Interviewer: The target is a cytochrome b5 heme-binding domain-containing protein from Oppiidae.

Target sequence: MSNNKSAKSYTIDEVAKHKTKDSLWIIISGEVFDVTKFVAKHPGGCDPIMNFAGKDATNAFVGTHSDNADKLKTQYKIGVIKKP

Starting minibinder sequence: MSPLLIQMMGLISEFFKDKTLENIERIMRRFKELDKEVKAEGDEEVEDIFSLHIEFAYMSMMLEKKKLQ

Structure prediction before any mutation:
């Protein structure tokens, strides 16, 4: 698992505030990803990622299982959901 | 703009216009073909952009497909 200095933790409520194209975070399997720059590269107004903006996408993510997920974890991860 | 990006945008537009099960399954098959073409092109920046867009498109379509079943 390619973890760097991703020691920052966030609450679910903090992530939920980042649900616009100006700041867009998602949660997958307890990890938080800032995909704002990814969305900015996509010019369309109907971006499927907006369905998961500020939300936990784990159930949908595990249903697709692909090697593309490794790019998400290595390029966009900013931290984890705060431990209880 | 890459022809692959144009195809991706067209499929996403088709998805938002018609969310019937038949159309969603057709589009999912088209996305699988498109993903192969993106990987075969070998452009790292194009591959990074398209791969994650395709992944989230699959995720959105799987959610809609479950609502229809």
């Amino acid at each position: 698992m390619s973890n760097n200095k991703s020691a920052k933790s966030y609450t679910i409520d903090e992530v939920a505030k980042h649900k616009t194209k100006d700041s867009l975070w998602i949660i997958i399997s307890g990890e938080v990803f800032d995909v704002t720059k990814f969305v900015a590269k996509h010019p369309g107004g109907c971006d499927p990622i907006m369905n998961f903006a500020g939300k936990d996408a784990t159930n949908a993510f595990v249903g697709t299982h692909s090697d593309n997920a490794d790019k998400l974890k290595t390029q966009y991860k900013i931290g984890v959901i705060k431990k209880p | 703009m890459s022809p692959l990006l144009i195809q991706m945008m067209g499929l996403i537009s088709e998805f938002f216009k018609d969310k019937t099960l038949e159309n969603i399954e057709r589009i999912m098959r088209r996305f699988k073909e498109l993903d192969k073409e993106v990987k075969a092109e070998g452009d790292e920046e194009v591959e990074d952009i398209f791969s994650l867009h395709i992944e989230f498109a699959y995720m959105s379509m799987m959610l809609e497909k479950k609502k229809l079943q």

Designer: All structures and outcomes here are computed predictions, judged at the binding interface, and none is measured.

Interviewer: What does L52I/F56A do to the binder?

Designer: Both residues sit in helix 3, with no contacts to assign because the starting design has no reliable placement on the target. The candidate is inferior by the score, so the start remains the incumbent, the best design so far. Its placement is also uncertain, leaving the loss unexplained.

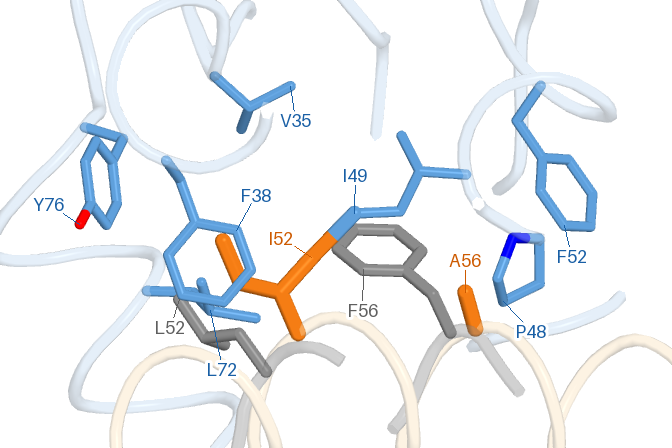
L52I/F56A is shown with old side chains in gray, new ones in orange and target residues, including F38, P48 and L72, in blue. The close-ups each come from a single predicted structure, whose polar contacts are dashed; the description keeps to bonds found in a majority of the models.

Interviewer: What about M9G/M59I?

Designer: Binder M9 is in helix 1 and M59 in helix 3, neither with dependable contacts. This is a predicted loss, and the start stays. The candidate has no trustworthy pose from which to read a cause.

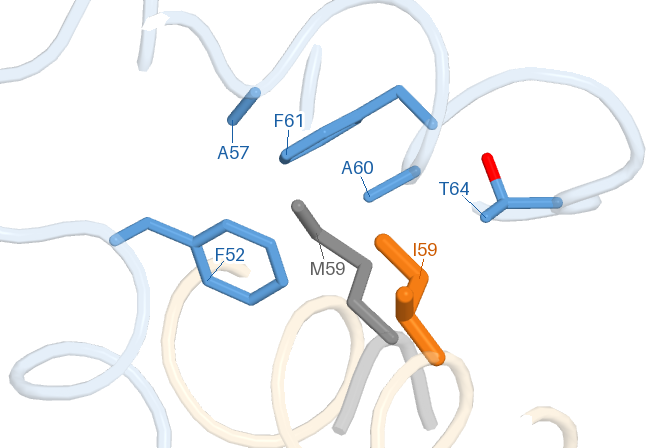
M59I is shown with target F52, A60, F61 and T64.

Interviewer: How does L52M/E55M/Y58R fare?

Designer: All three are helix 3 residues without established partners. The modelled interaction gets much stronger, making this the incumbent. A clear pose appears: binder M52 lies against target F38, L72 and Y76, binder M55 against target F61, N68, A69 and L72, and binder R58 against target T64. Flexible methionines plausibly suit this largely nonpolar surface, though no single edit can take the credit.

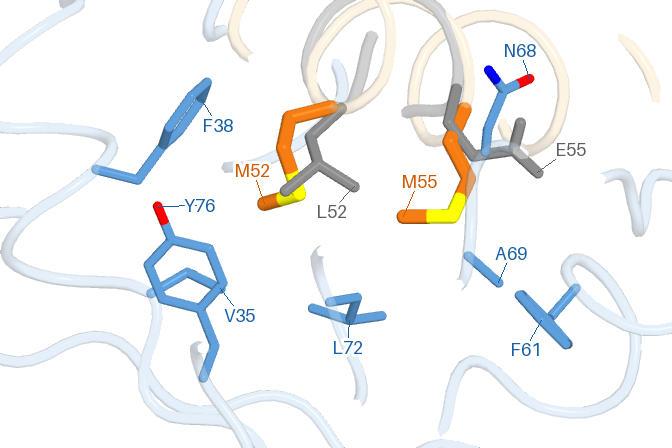
E55M and L52M are shown with target F38, F61, L72 and Y76.

Interviewer: And M52E/S60I?

Designer: Binder M52 rests on target F38, L72 and Y76, while S60, also in helix 3, grazes target P48, N51 and F52. The predicted loss is large, and the edits are dropped. The binder no longer settles reliably. Burying a charge among hydrophobic side chains is a likely cause, but the pair does not isolate it.

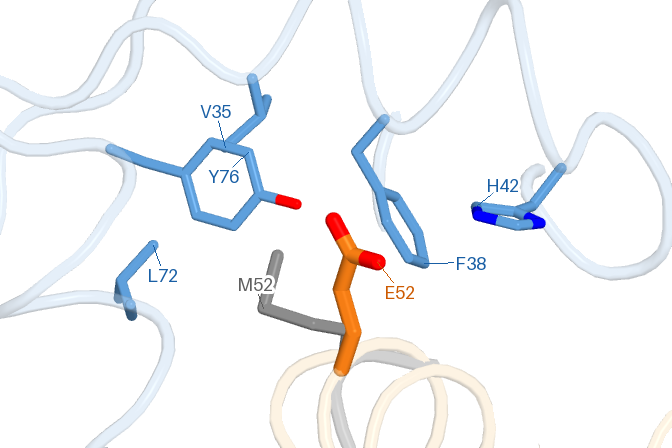
M52E is overlaid on the incumbent's pose, with target F38, L72 and Y76.

Interviewer: What happens with E44K/M62N/L63E?

Designer: Along helix 3, E44 has no consistent partner, M62 touches target G63, and L63 touches target F52 and A60. The score is about level, so the incumbent stays. Binder K44 also lacks a partner, N62 skims target G63 and T64, and E63 keeps the leucine's neighbours. Binder H53 loses a hydrogen bond to the target G44 backbone. These positions may be tolerant, or the effects may cancel.

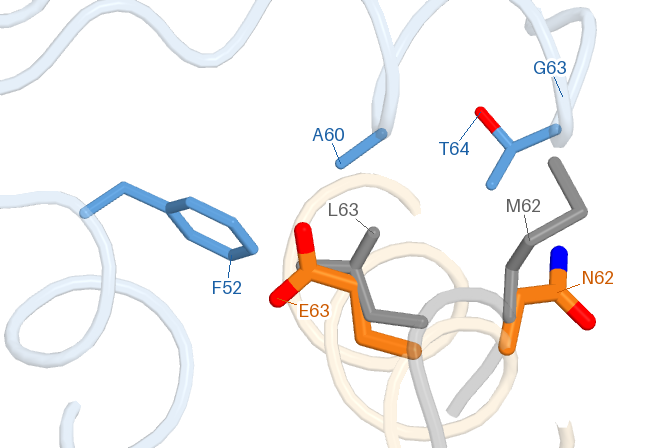
L63E and M62N are shown with target F52, A60, G63 and T64.

Interviewer: What comes of F56L/R58Y/L63D?

Designer: Binder F56 sits against target I26, P48 and I49, R58 against target T64, and L63 against target F52 and A60. This is a far poorer predicted binder and is set aside. Its pose becomes uncertain. Leucine may fill the phenyl ring's hydrophobic site poorly, although either other edit could contribute.

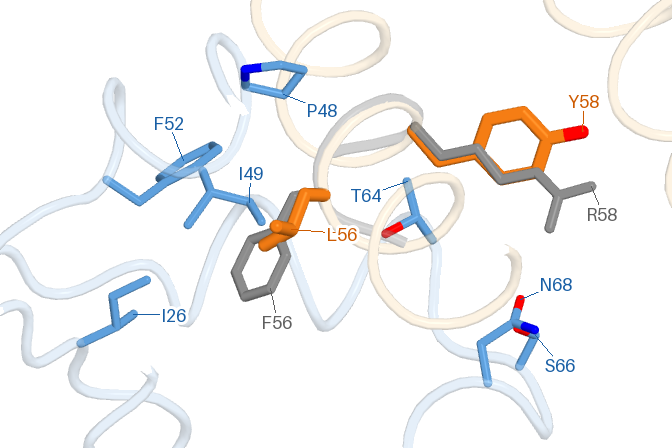
F56L and R58Y are overlaid on the incumbent's pose, with target I26, P48, I49 and T64.

Interviewer: And S51D alone?

Designer: Binder S51, in helix 3, touches target N68. The prediction is essentially unchanged, and serine stays. Aspartate only brushes that asparagine, and binder R58 loses its packing with target T64, suggesting that neither contact carries much weight.

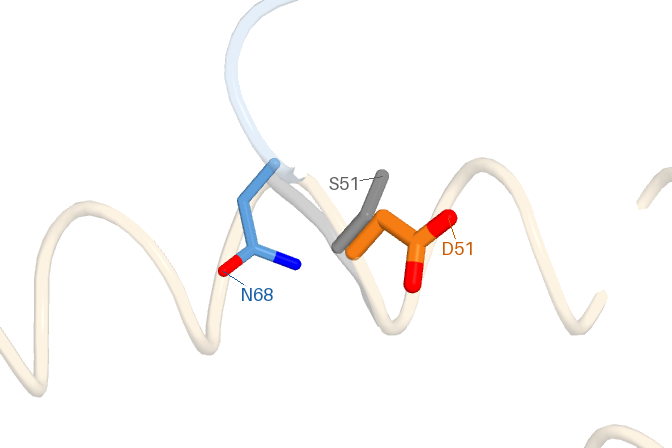
S51D is shown with target N68.

Interviewer: What does I12N do?

Designer: Binder I12 reaches from helix 1 to target G45 and P48. The modelled interaction gets weaker, so isoleucine is kept. Asparagine hardly meets either residue. Binder M9 also loses target G44, binder M55 loses target L72, and binder H53 loses its hydrogen bond to target G44. A nonpolar side chain here probably helps seat both helices.

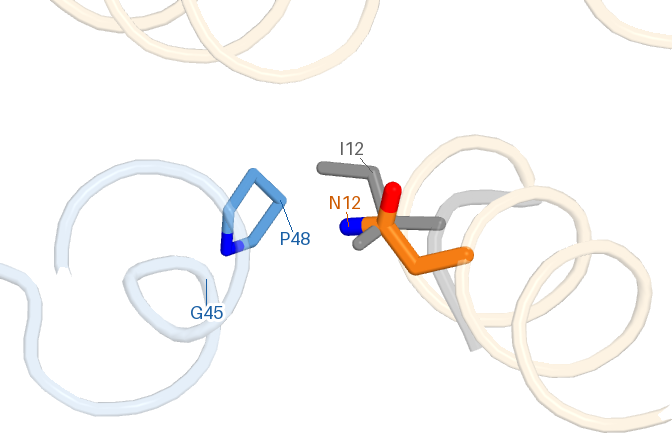
I12N is shown with target G45 and P48.

Interviewer: How about M55R?

Designer: Binder M55 nestles among target F61, N68, A69 and L72. The candidate is far inferior by the score, and methionine remains. No dependable pose survives, probably because arginine's charged end is hard to accommodate in this mostly nonpolar site.

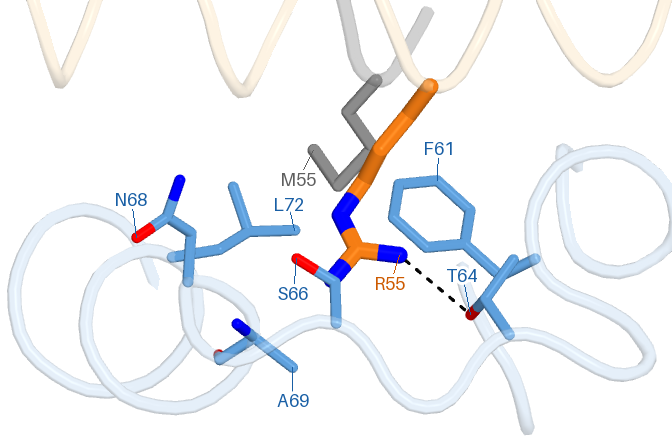
M55R is shown with target F61, N68, A69 and L72.

Interviewer: Where does F16Y/M62N lead?

Designer: Binder F16, in helix 1, lies on target D47 and P48, and binder M62 on target G63. The pair brings a predicted gain and becomes the incumbent. Y16 keeps the ring's contacts, N62 lightly touches target A60 and V62, and binder K66 gains a hydrogen bond to the target N59 backbone. Tyrosine may suit this partly polar edge, but the two effects are not separated here.

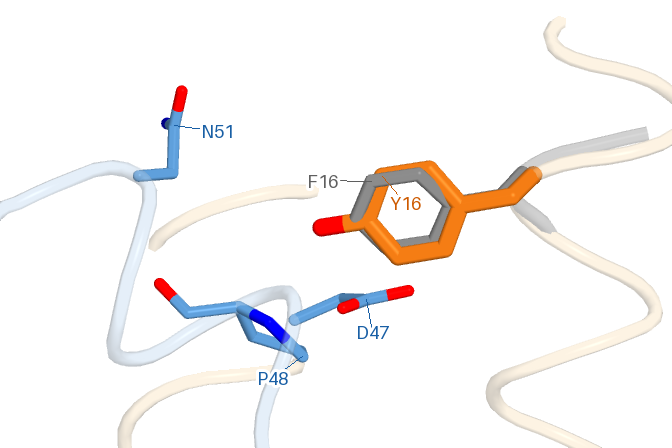
F16Y is shown with target D47, P48 and N51.

Interviewer: And L63E by itself?

Designer: Binder L63 contacts target F52 and A60. The candidate is a better predicted binder, so the edit is carried forward. Glutamate stays against target F52 and hydrogen bonds to target N51, while binder M59 picks up target T64. Its carbon stem can probably cover the ring while its tip finds a polar partner. That bond is absent with E44K/M62N/L63E, so context seems to matter.

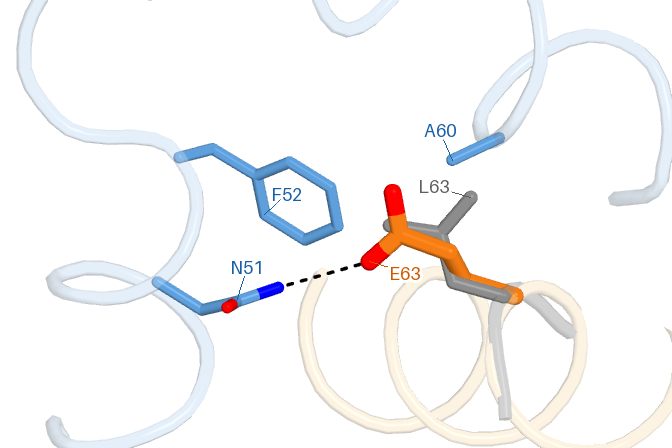
L63E is shown with target N51, F52 and A60.

Interviewer: What about D48W/M52W/A57V?

Designer: In helix 3, D48 forms a salt bridge with target K71, M52 meets target F38, L72 and Y76, and A57 touches target P48. The modelled interaction gets much weaker, and the incumbent holds.

W48 gives up the salt bridge for target K37 and F38, W52 adds target N68 and K71, and V57 keeps target P48. Binder M1 and M9 reach target H42, but I12 loses target G45, and Y16 trades target D47 and P48 for a hydrogen bond to target N51. The added bulk may shift the binder, so new contacts need not mean a better fit.

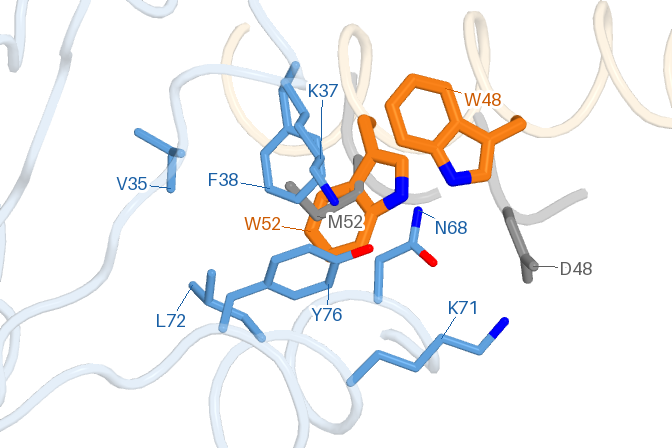
M52W and D48W are shown with target K37, F38, K71, L72 and Y76.

Interviewer: How does R58E/S60I compare?

Designer: Binder R58 only skims target T64 and N68, as S60 does target P48, N51 and F52. It is roughly a tie by the score, and neither edit is kept. I60 packs against all three neighbours, E58 grazes target T64, and binder D35 and K39 hydrogen bond to target N68. Losses may offset this: binder Y16 leaves target P48, and binder H53 loses target C46 and its bond to the target H42 backbone.

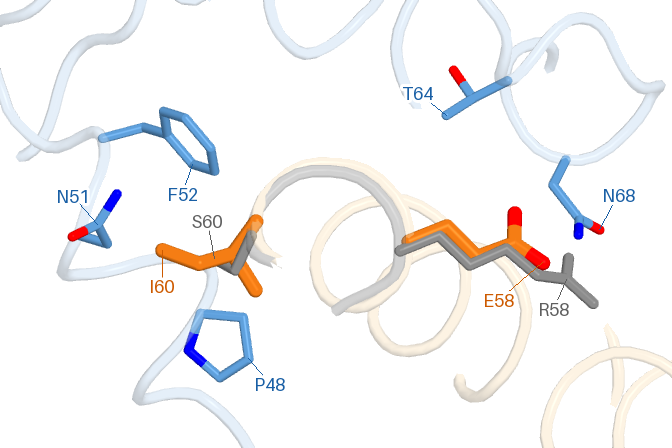
S60I and R58E are shown with target P48, N51, F52 and T64.

Interviewer: What happens with A57V/E63V/K66Q?

Designer: Binder A57 touches target P48, E63 engages target N51 and F52, and K66, late in helix 3, now just brushes target N59. A large predicted loss leaves the incumbent in place. V57 and Q66 keep similar contacts, while V63 retains only target F52. Binder H53 loses target H42 and C46, and binder M59 loses target T64. These losses may outweigh new hydrogen bonds from binder Y16 to target N51 and binder N62 to the target A60 backbone.

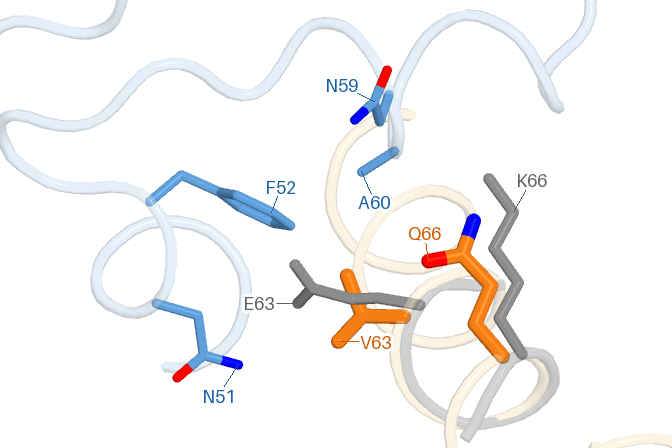
E63V and K66Q are shown with target N51, F52, N59 and A60.

Interviewer: And S60V/E63R?

Designer: Binder S60 is in faint contact with target P48, N51 and F52, and E63 bonds to that asparagine and leans on the ring. The candidate is a much poorer predicted binder and is discarded. Valine packs more closely, but arginine keeps only target F52, and binder H53 loses its bonds to the target backbone at H42 and G44. The missing hydrogen bonds plausibly contribute, though neither edit is isolated.

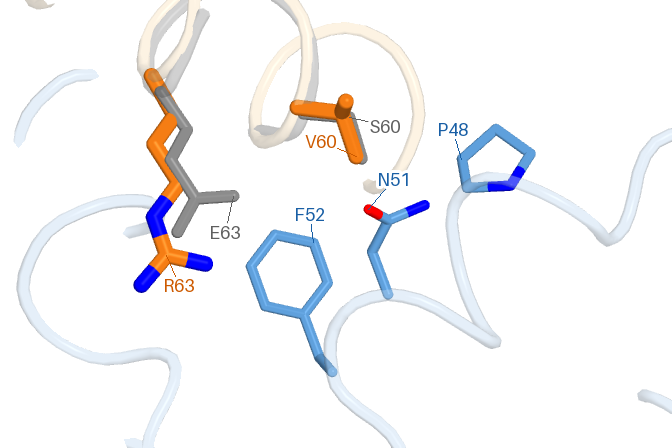
S60V/E63R is shown with target P48, N51 and F52.

Interviewer: What does Y16R/I49S/F56Y give?

Designer: Binder Y16 covers target D47 and P48, binder I49 in helix 3 touches target H42, and binder F56 meets target I26, P48 and I49. By the score it is far inferior, so nothing is adopted. The placement becomes unreliable. Removing packing groups while putting a hydroxyl into a hydrophobic site could explain this, but the blame cannot be divided.

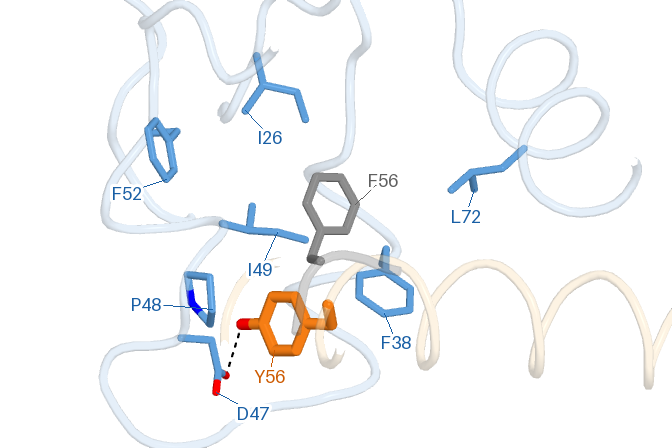
F56Y is shown with target I26, F38, P48 and I49.

Interviewer: How about S60A/K66M?

Designer: Binder S60 grazes target P48, N51 and F52, and K66 grazes target N59. The modelled interaction gets stronger, and this becomes the incumbent. Binder A60 packs against target P48 and F52, while M66 remains marginal. Binder Y16 gains a hydrogen bond to target N51 as E63 loses its own, and binder N62 meets target G63. Alanine favors helices and may suit this nonpolar spot, though M66 could also help.

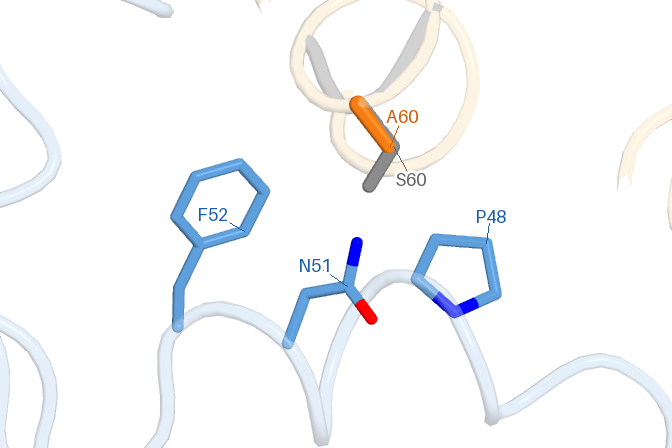
S60A is shown with target P48, N51 and F52.

Interviewer: What does Y16F do?

Designer: Binder Y16 lies on target D47 and P48 and hydrogen bonds to target N51. The result is a predicted loss, so tyrosine stays. Phenylalanine touches all three but cannot make the bond, and binder N62 loses target G63. This isolates the hydroxyl, whose value likely comes from that polar contact.

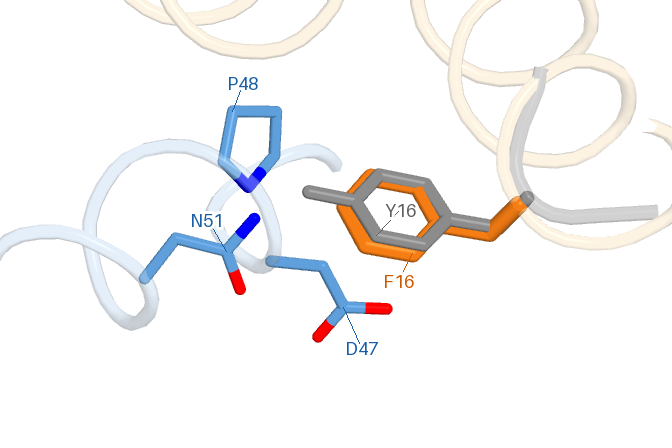
Y16F is shown with target D47, P48 and N51.

Interviewer: And R58Q/A60L?

Designer: Binder R58 scarcely reaches target T64, and binder A60 rests on target P48 and F52. Predicted binding is about the same, and the incumbent remains. Q58 brushes target T64 and N68, L60 adds target N51, and binder F56 gains target F52. However, binder Y16 loses its hydrogen bond and N62 loses target G63, which may cancel the extra packing.

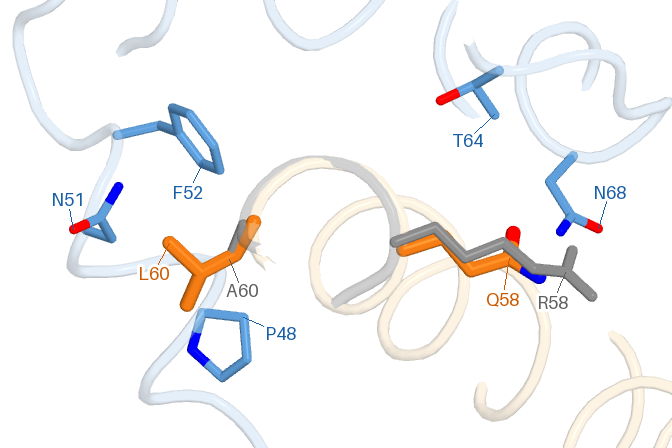
A60L and R58Q are shown with target P48, N51, F52, T64 and N68.

Interviewer: Which design is best overall?

Designer: The one carrying F16Y/L52M/E55M/Y58R/S60A/M62N/L63E/K66M. It is far superior to the start by the score and has a confidently predicted interface.

Final sequence: MSPLLIQMMGLISEFYKDKTLENIERIMRRFKELDKEVKAEGDEEVEDIFSMHIMFARMAMNEEKMKLQ

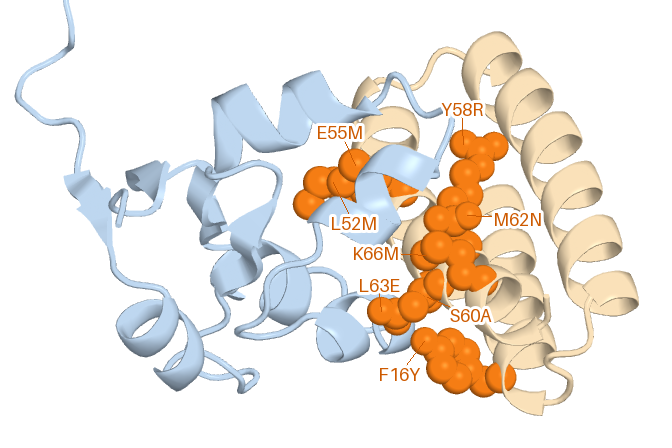
The whole final complex is shown with the target in pale blue, the binder in pale orange and side chains that differ from the start as orange spheres.

Interviewer: So what does this target want from a binder?

Designer: The predictions favor a hydrophobic face on helix 3. Binder M52 meets target F38, L72 and Y76, M55 meets target L72, F56 meets target I26, P48 and I49, and M59 meets target F52, A60, F61 and T64. From helix 1, they favor nonpolar I12 against target G45 and P48, and tyrosine at 16, with a ring for packing and a hydroxyl for target N51.

Polar contacts frame that face. Binder H53 hydrogen bonds to the target backbone at H42, G44 and G45, and binder D48 pairs with target K71, although neither is edited alone. Glutamate is favored over leucine at binder 63, even though its hydrogen bond is absent from the final model. Binder positions 51, 58 and 60 look more tolerant, with alanine sufficient at 60.

The predictions argue against arginine at binder 55 and asparagine at 12. With less certainty, because those edits come in groups, they also disfavor charge or great bulk at 52, replacing D48 or F56, valine at 57, and aspartate, valine or arginine at 63.